The target is nucleoside diphosphate kinase from Bacillota.

Target sequence: MERTLVLIKPDGVRRKLIGKIISFYEKKNLNIIALKMLRVNRELAEEHYSQHKGRQYFNELIEYITEGKLCAMVIEGRDAITIVRNINGNKDPKIAPMGSIRGIYASDTTKNLVHASDNMENAEKEIKIWFPEFEIC

Starting nanobody, numbered sequentially along its chain: EVQLVESGGGLVQPGGSLRLSCAASGGTDRIAFMGWFRQAPGKEREFVAAIAMILGLTAYADSVKGRFTISADNSKNTAYLQMNSLKPEDTAVYYCAKFNDYGPDDWGQGTLVTVSS

Folding the sequences together gives this model.
Amino acid sequence: MERTLVLIKPDGVRRKLIGKIISFYEKKNLNIIALKMLRVNRELAEEHYSQHKGRQYFNELIEYITEGKLCAMVIEGRDAITIVRNINGNKDPKIAPMGSIRGIYASDTTKNLVHASDNMENAEKEIKIWFPEFEIC
Amino acid sequence: EVQLVESGGGLVQPGGSLRLSCAASGGTDRIAFMGWFRQAPGKEREFVAAIAMILGLTAYADSVKGRFTISADNSKNTAYLQMNSLKPEDTAVYYCAKFNDYGPDDWGQGTLVTVSS
């Protein structure tokens, strides 16, 4: 069983897509084992995006994820990391599959509705960042 | 690091078919998306097709819809591009790619497809 961190970013919340997005994951027999809504402060956002520090787009990423409330969740299941990434689709709308969340709802590469961890190592790190109490065993 | 090995290119007459293969090896992470780009002489590399490796969801460039079909064998980390009804304008070097969230990040060496009489 794998675990992955998923965010429904502020544009997804603002557009009232929380329920629609969550249903994509549950239709694939994935378990939501933690879920919260919060307004992300700059410190949390910078920790999440720390690998992008120094990039010209870094401040845009921070401003985006902090612009409003978002939903953070931990999703669990067999192959969950890859399956959730498949469900989300690629960030570039030109290559996002039409059946994915981004293929259906996103219109640009900057505000792209969702985040998911890209591998096991980053999933473990990101879960600790967003759900520090979760590591309790 | 992922290594991508392409095969299946060649010379074919207009209206003919070719099947390209791309096998991925190395790396420690499962590959979420694979796909194909192509580059004709003097032109920029352009998107052709992509596939979600587990769920099988696909995307195609408008210029190839209905003629090309991308498929995957996730157990072999391999993507296939079936190219039918080939036209001279399909002549290009075809590059397999692996995608991260921001776009293609690993590329094959390319395989030449030539469509001519």

All structures and binding effects described here are computed predictions, not measurements.

Can the binder swap aspartate 29 to tyrosine and alanine 52 to glycine without losing affinity? Asp29 hydrogen-bonds to target Asn119, and Ala52 rests against target Asn86. No, predicted affinity drops sharply. Tyr29 stays against Asn119 but bonds to target Glu121 instead, while Gly52 hardly reaches Asn86. Removing the methyl group may loosen the fit, though either swap could be responsible.

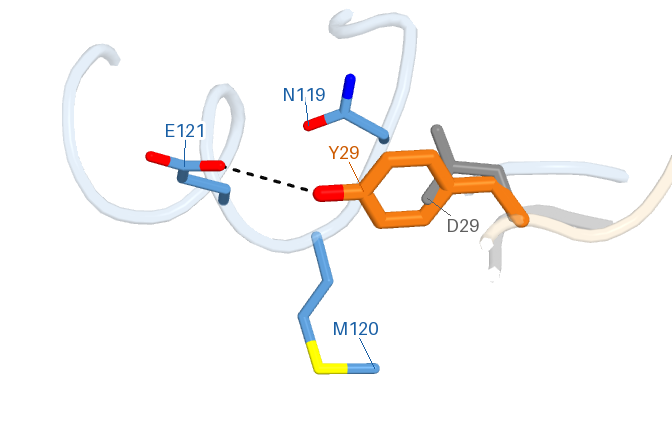
Aspartate 29 to tyrosine near target Asn119 and Glu121, with the old side chain gray, the new one orange and target residues blue. Dashes in these pictures mark polar contacts in a single prediction; the description keeps to bonds found in a majority of the models.

Is binding tighter or looser after swapping threonine 58 to isoleucine and phenylalanine 99 to arginine? Thr58 grazes target Pro97 and Met98; Phe99 leans on target Ile95. Tighter, by prediction, and this variant becomes the best design so far. Neither new side chain makes much contact, but binder Asn100 and Tyr102 gain hydrogen bonds to target Lys91 and Tyr49, respectively. The benefit may come from the CDR3 loop settling differently.

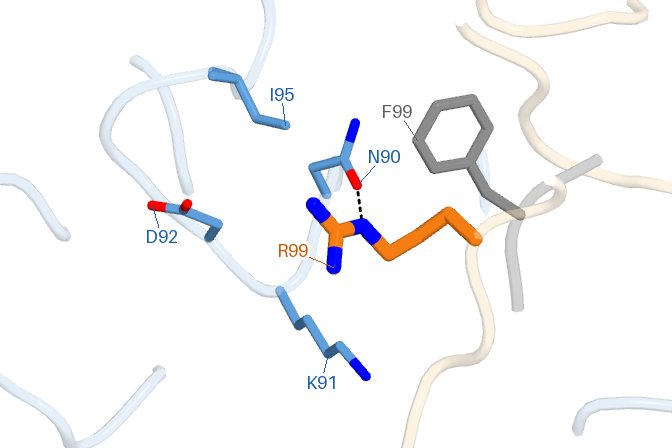
Phenylalanine 99 to arginine, beside target Asn90, Lys91 and Ile95.

What happens to affinity on changing phenylalanine 33 to leucine and isoleucine 54 to arginine? Phe33 covers target Arg85, Asn86 and Gly89, while Ile54 sits against target Asp79, Thr82 and Ile83. Predicted affinity falls steeply, and no reliable bound arrangement emerges. Leucine may not replace the flat ring, and a long, charged arginine may fit poorly against the target helix.

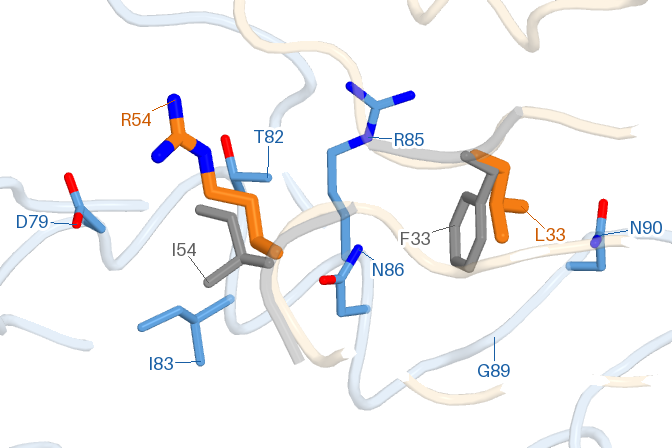
Phenylalanine 33 to leucine and isoleucine 54 to arginine, overlaid on the earlier pose near target Ile83 and Asn86.

Does swapping leucine 55 to threonine and aspartate 101 to glutamine compromise binding? Leu55 nestles among target Lys28, Ile83, Asn86 and Ile87, and Asp101 forms a salt bridge with target Arg85. Yes, modelled binding is badly compromised. The binder's placement becomes uncertain, plausibly because threonine offers less hydrophobic surface and glutamine has no charge to pair with Arg85.

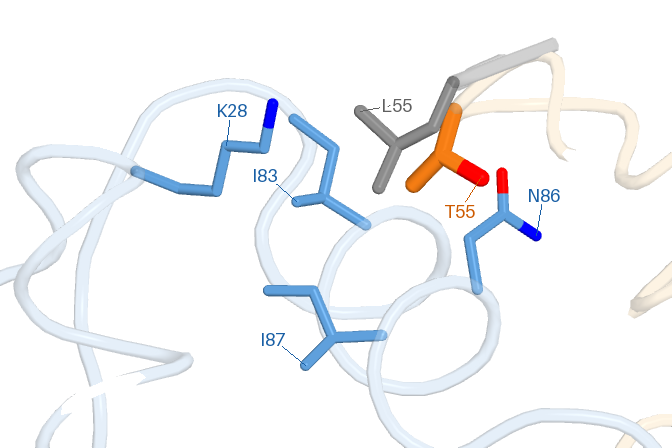
Leucine 55 to threonine, overlaid on the earlier pose near target Lys28, Ile83 and Ile87.

Does changing alanine 32 to arginine and tyrosine 102 to leucine improve binding? Ala32 touches target Arg85 and has a backbone hydrogen bond with target Asn86. Tyr102 hydrogen-bonds to target Tyr49 and His115 and lies against target His52 and Leu61. No, predicted binding is far worse, with no dependable pose. Arginine may crowd a tight spot, and leucine cannot make tyrosine's side-chain hydrogen bonds.

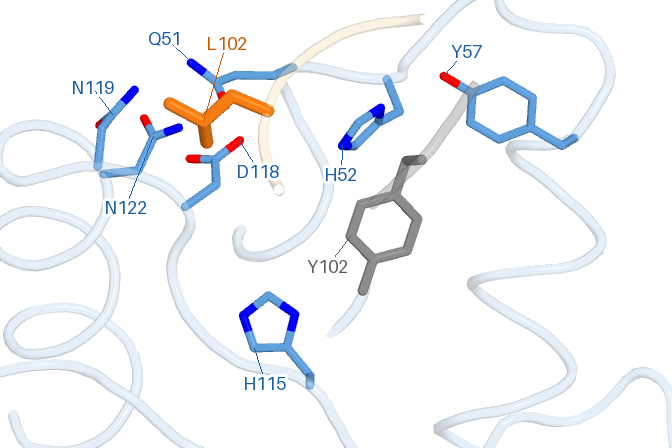
Tyrosine 102 to leucine, overlaid on the earlier pose near target His52 and His115.

Does the binder attach better after swapping arginine 99 to serine and tyrosine 102 to leucine? Arg99 only brushes target Arg85, Asn90 and Ile95, while Tyr102 bonds to target Tyr49 and His115. No, it is expected to attach much less well. Ser99 bonds to target Asn90, but Leu102 lies against target Lys91 instead, and binder Asp101 loses its salt bridge. CDR3 seems to have lost an anchor.

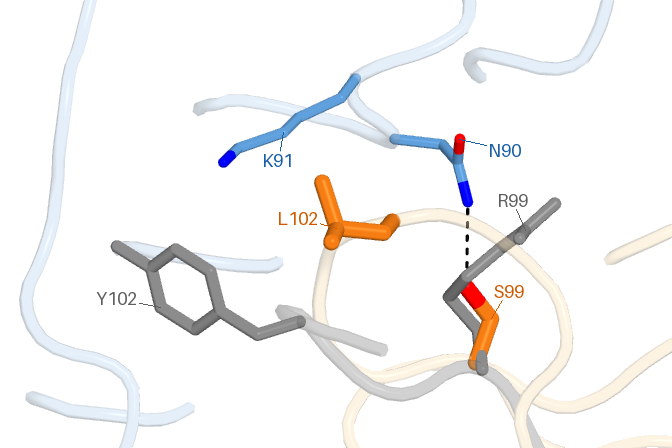
Tyrosine 102 to leucine and arginine 99 to serine near target Asn90 and Lys91, with the old binder overlaid on the new pose.

Are the swaps arginine 30 to asparagine and leucine 55 to threonine tolerated? Arg30 pairs with target Asp79 and touches target Thr82; Leu55's partners include target Ile83 and Ile87. No, much of the predicted affinity is lost, and the binder cannot be placed with confidence. Both variants carrying Thr55 fare badly, suggesting a need for hydrophobic bulk, although neither isolates that swap.

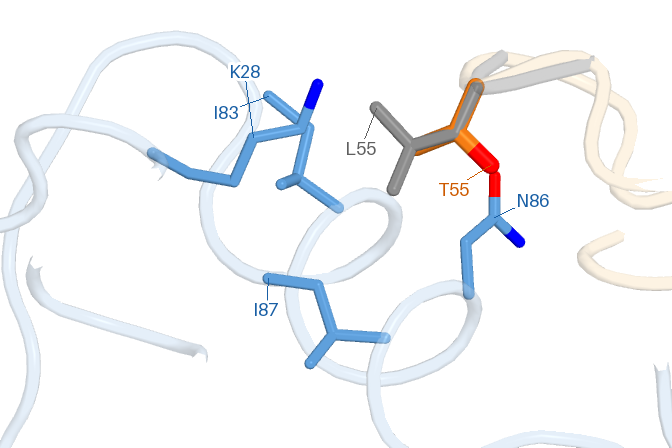
Leucine 55 to threonine, beside target Lys28, Ile83, Asn86 and Ile87.

Is binding tighter or looser after changing phenylalanine 33 to tyrosine and isoleucine 58 to threonine? Phe33 contacts target Arg85, Asn86 and Gly89, and Ile58 skims target Pro97. Tighter, as modelled, so both swaps enter the best design so far. Tyr33 hydrogen-bonds to the backbone of Asn86 and reaches Pro97, while the restored Thr58 remains peripheral. Keeping the ring while adding a hydroxyl is the likelier explanation.

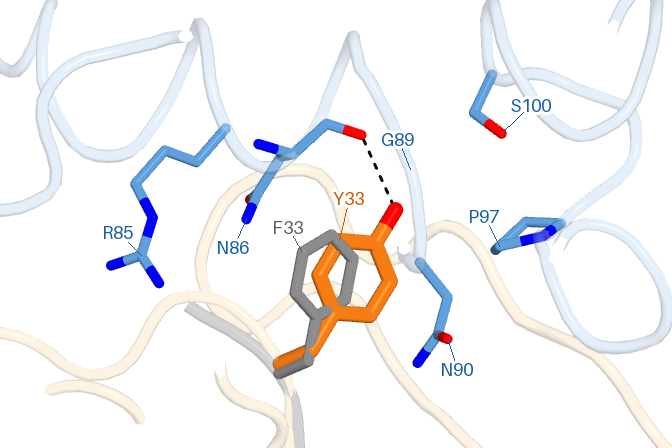
Phenylalanine 33 to tyrosine, beside target Asn86, Gly89 and Pro97.

What happens to affinity on swapping tyrosine 102 to aspartate and glycine 103 to threonine? Tyr102 bonds to target Tyr49 and His115, and Gly103 has a backbone hydrogen bond with target Lys91. Computed affinity falls. Both new residues make only glancing contact, and binder Asp101 trades target Arg85 for target Arg102. Aspartate is probably too short to fill the ring's place.

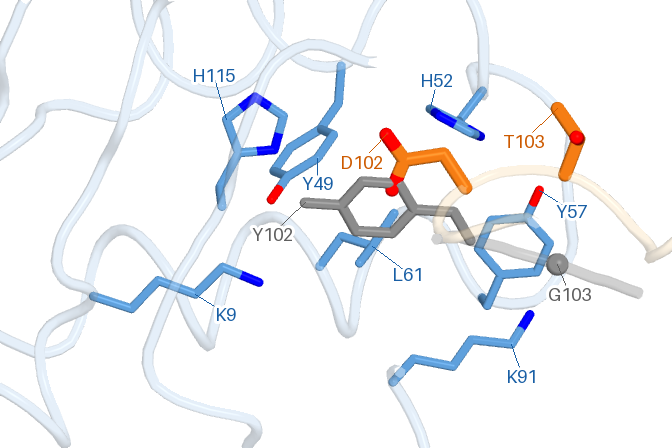
Tyrosine 102 to aspartate and glycine 103 to threonine, near target Tyr49, Lys91 and His115.

Does changing tyrosine 33 to leucine and aspartate 101 to threonine compromise binding? Tyr33 bonds to the backbone of target Asn86, and Asp101 pairs with target Arg85. Yes, predicted binding suffers severely. No trustworthy pose results, perhaps because a ring, its hydrogen bond and a charge pair disappear together.

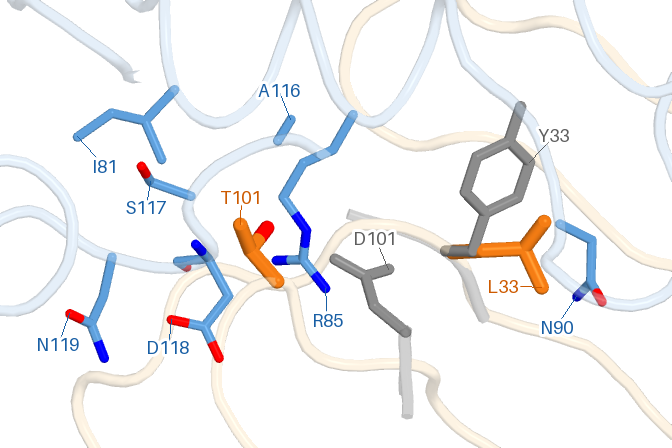
Tyrosine 33 to leucine and aspartate 101 to threonine, overlaid on the earlier pose near target Arg85 and Asn90.

Can the binder tolerate swapping aspartate 29 to leucine and tyrosine 33 to serine? Asp29 bonds to target Asn119, while Tyr33 spans target Asn86, Gly89 and Pro97. No, modelled affinity drops heavily, and the bound geometry is unresolved. Serine keeps a hydroxyl but presumably lacks the reach to use it as tyrosine does, and leucine's side chain cannot hydrogen-bond.

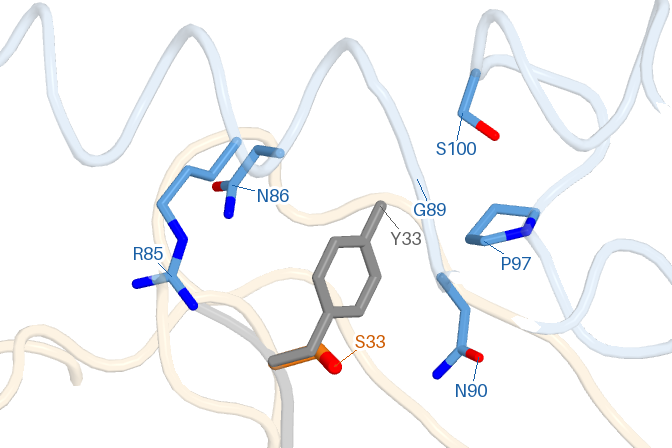
Tyrosine 33 to serine, overlaid on the earlier pose near target Asn86, Gly89 and Pro97.

Is binding tighter or looser after changing alanine 52 to glycine and arginine 99 to tyrosine? Ala52 meets target Asn86; Arg99 lightly touches target Arg85, Asn90 and Ile95. Much looser, by prediction, with no clear pose to explain why. Glycine may make CDR2 too flexible, and a ring at position 99 may undo the CDR3 arrangement seen with arginine.

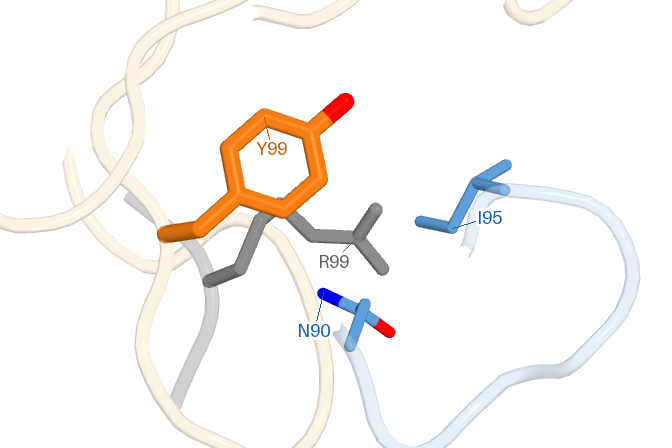
Arginine 99 to tyrosine, beside target Asn90 and Ile95.

What happens to affinity on swapping aspartate 29 to glycine and arginine 30 to serine? Asp29 bonds to target Asn119, and Arg30 forms a salt bridge with target Asp79. Predicted affinity holds about steady, and the swaps are not carried forward. Gly29 has no lasting contact, while Ser30 bonds to target Thr82. The original contacts may contribute little, or the new bond may offset their loss.

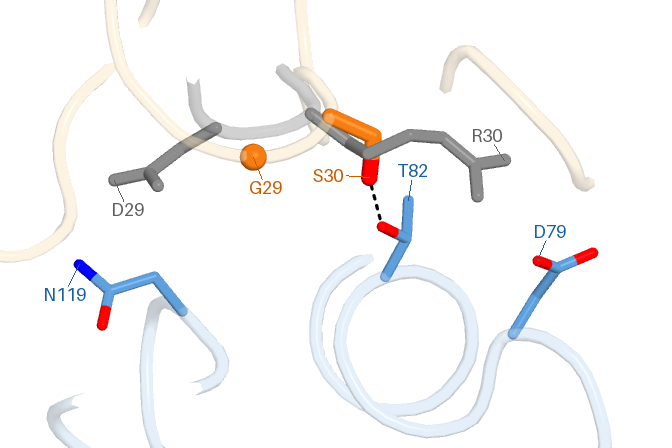
Arginine 30 to serine and aspartate 29 to glycine, near target Asp79, Thr82 and Asn119.

Does changing isoleucine 54 to threonine and tyrosine 102 to tryptophan compromise binding? Ile54 rests on target Asp79, Thr82 and Ile83, and Tyr102 bonds to target Tyr49 and His115. Yes, computed binding is much weaker. Thr54 keeps only a backbone hydrogen bond with target Asn86, and Trp102 retains most of the ring contacts but neither hydrogen bond. Lost packing and the missing tyrosine hydroxyl may both matter.

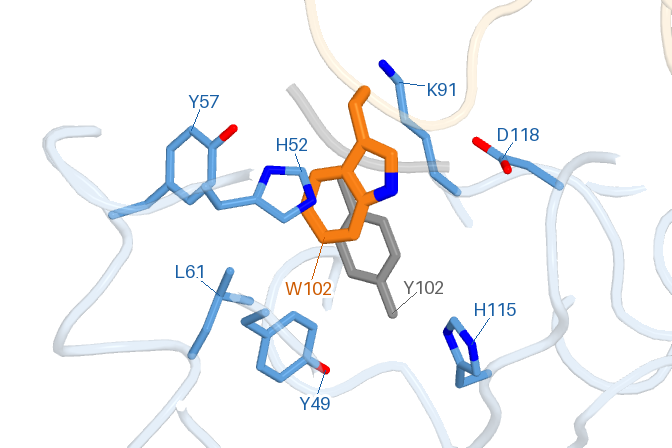
Tyrosine 102 to tryptophan, beside target Tyr49, His52, Leu61 and His115.

Does swapping aspartate 29 to asparagine and leucine 57 to isoleucine improve binding? Asp29 bonds to target Asn119, and Leu57 lies along target Pro97, Gly99 and Ser100. No, predicted binding is far worse. Asn29 keeps its contacts, but Ile57 loses Ser100 and binder Ala59 loses Pro97. Isoleucine's branching may suit this loop poorly, though such small changes do not explain so large a drop.

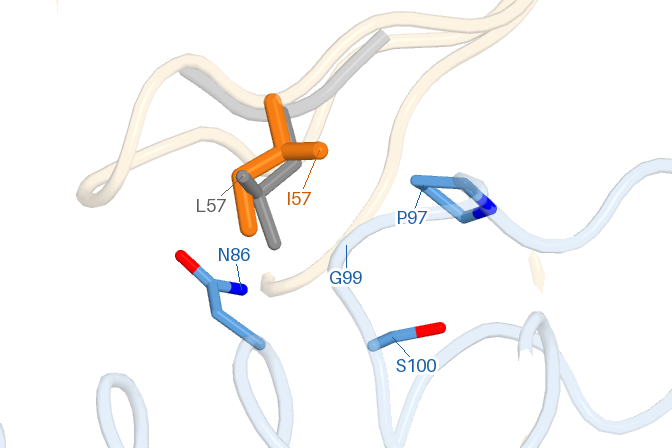
Leucine 57 to isoleucine, beside target Pro97, Gly99 and Ser100.

Does the binder attach better after changing alanine 52 to threonine and tyrosine 102 to aspartate? Ala52 touches target Asn86, while Tyr102 sits among target Tyr49, His52, Leu61 and His115. No, it is expected to attach far less well. Asp102 retains only Leu61. Thr52 still meets Asn86, but binder Tyr33 loses its hold on that residue, hinting that the extra bulk disturbs its neighbours.

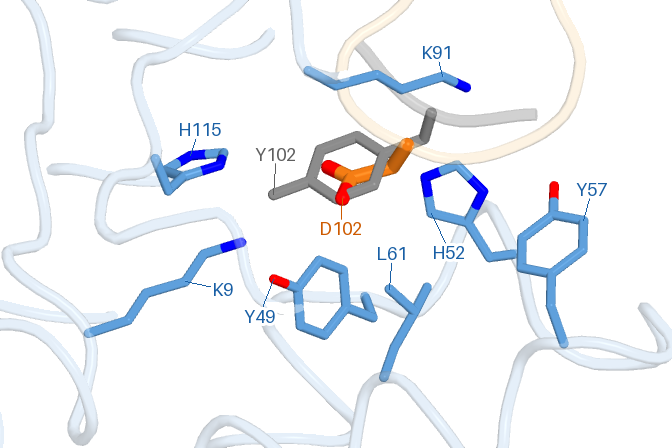
Tyrosine 102 to aspartate, beside target Tyr49, Leu61 and His115.

The best design overall carries two net swaps, phenylalanine 33 to tyrosine and phenylalanine 99 to arginine, and is predicted to bind far better than the starting nanobody.

Final sequence: EVQLVESGGGLVQPGGSLRLSCAASGGTDRIAYMGWFRQAPGKEREFVAAIAMILGLTAYADSVKGRFTISADNSKNTAYLQMNSLKPEDTAVYYCAKRNDYGPDDWGQGTLVTVSS

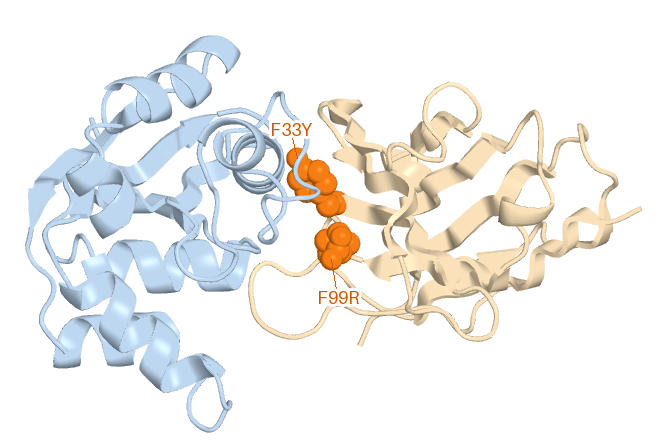
The final complex, with the target pale blue, the binder pale orange and side chains that differ from the start as orange spheres.

Because the swaps come in pairs, each position's preference is an inference. The predictions favor a binder that surrounds target Asn86, with tyrosine at 33, small alanines at 32 and 52, and hydrophobic Ile54 and Leu55 against the helix. Binder Leu57 covers the neighbouring target loop. In CDR3 they favor a negative charge at 101, facing target Arg85, and tyrosine at 102, which supplies both a ring and hydrogen bonds to target Tyr49 and His115. Arginine is preferred at 99, perhaps indirectly, while binder positions 29 and 30 can accept small residues together.

The predictions argue against removing the ring at 33, replacing the tyrosine at 102, neutralizing 101, putting polar side chains at 54 or 55, or altering size or branching at 32, 52 and 57.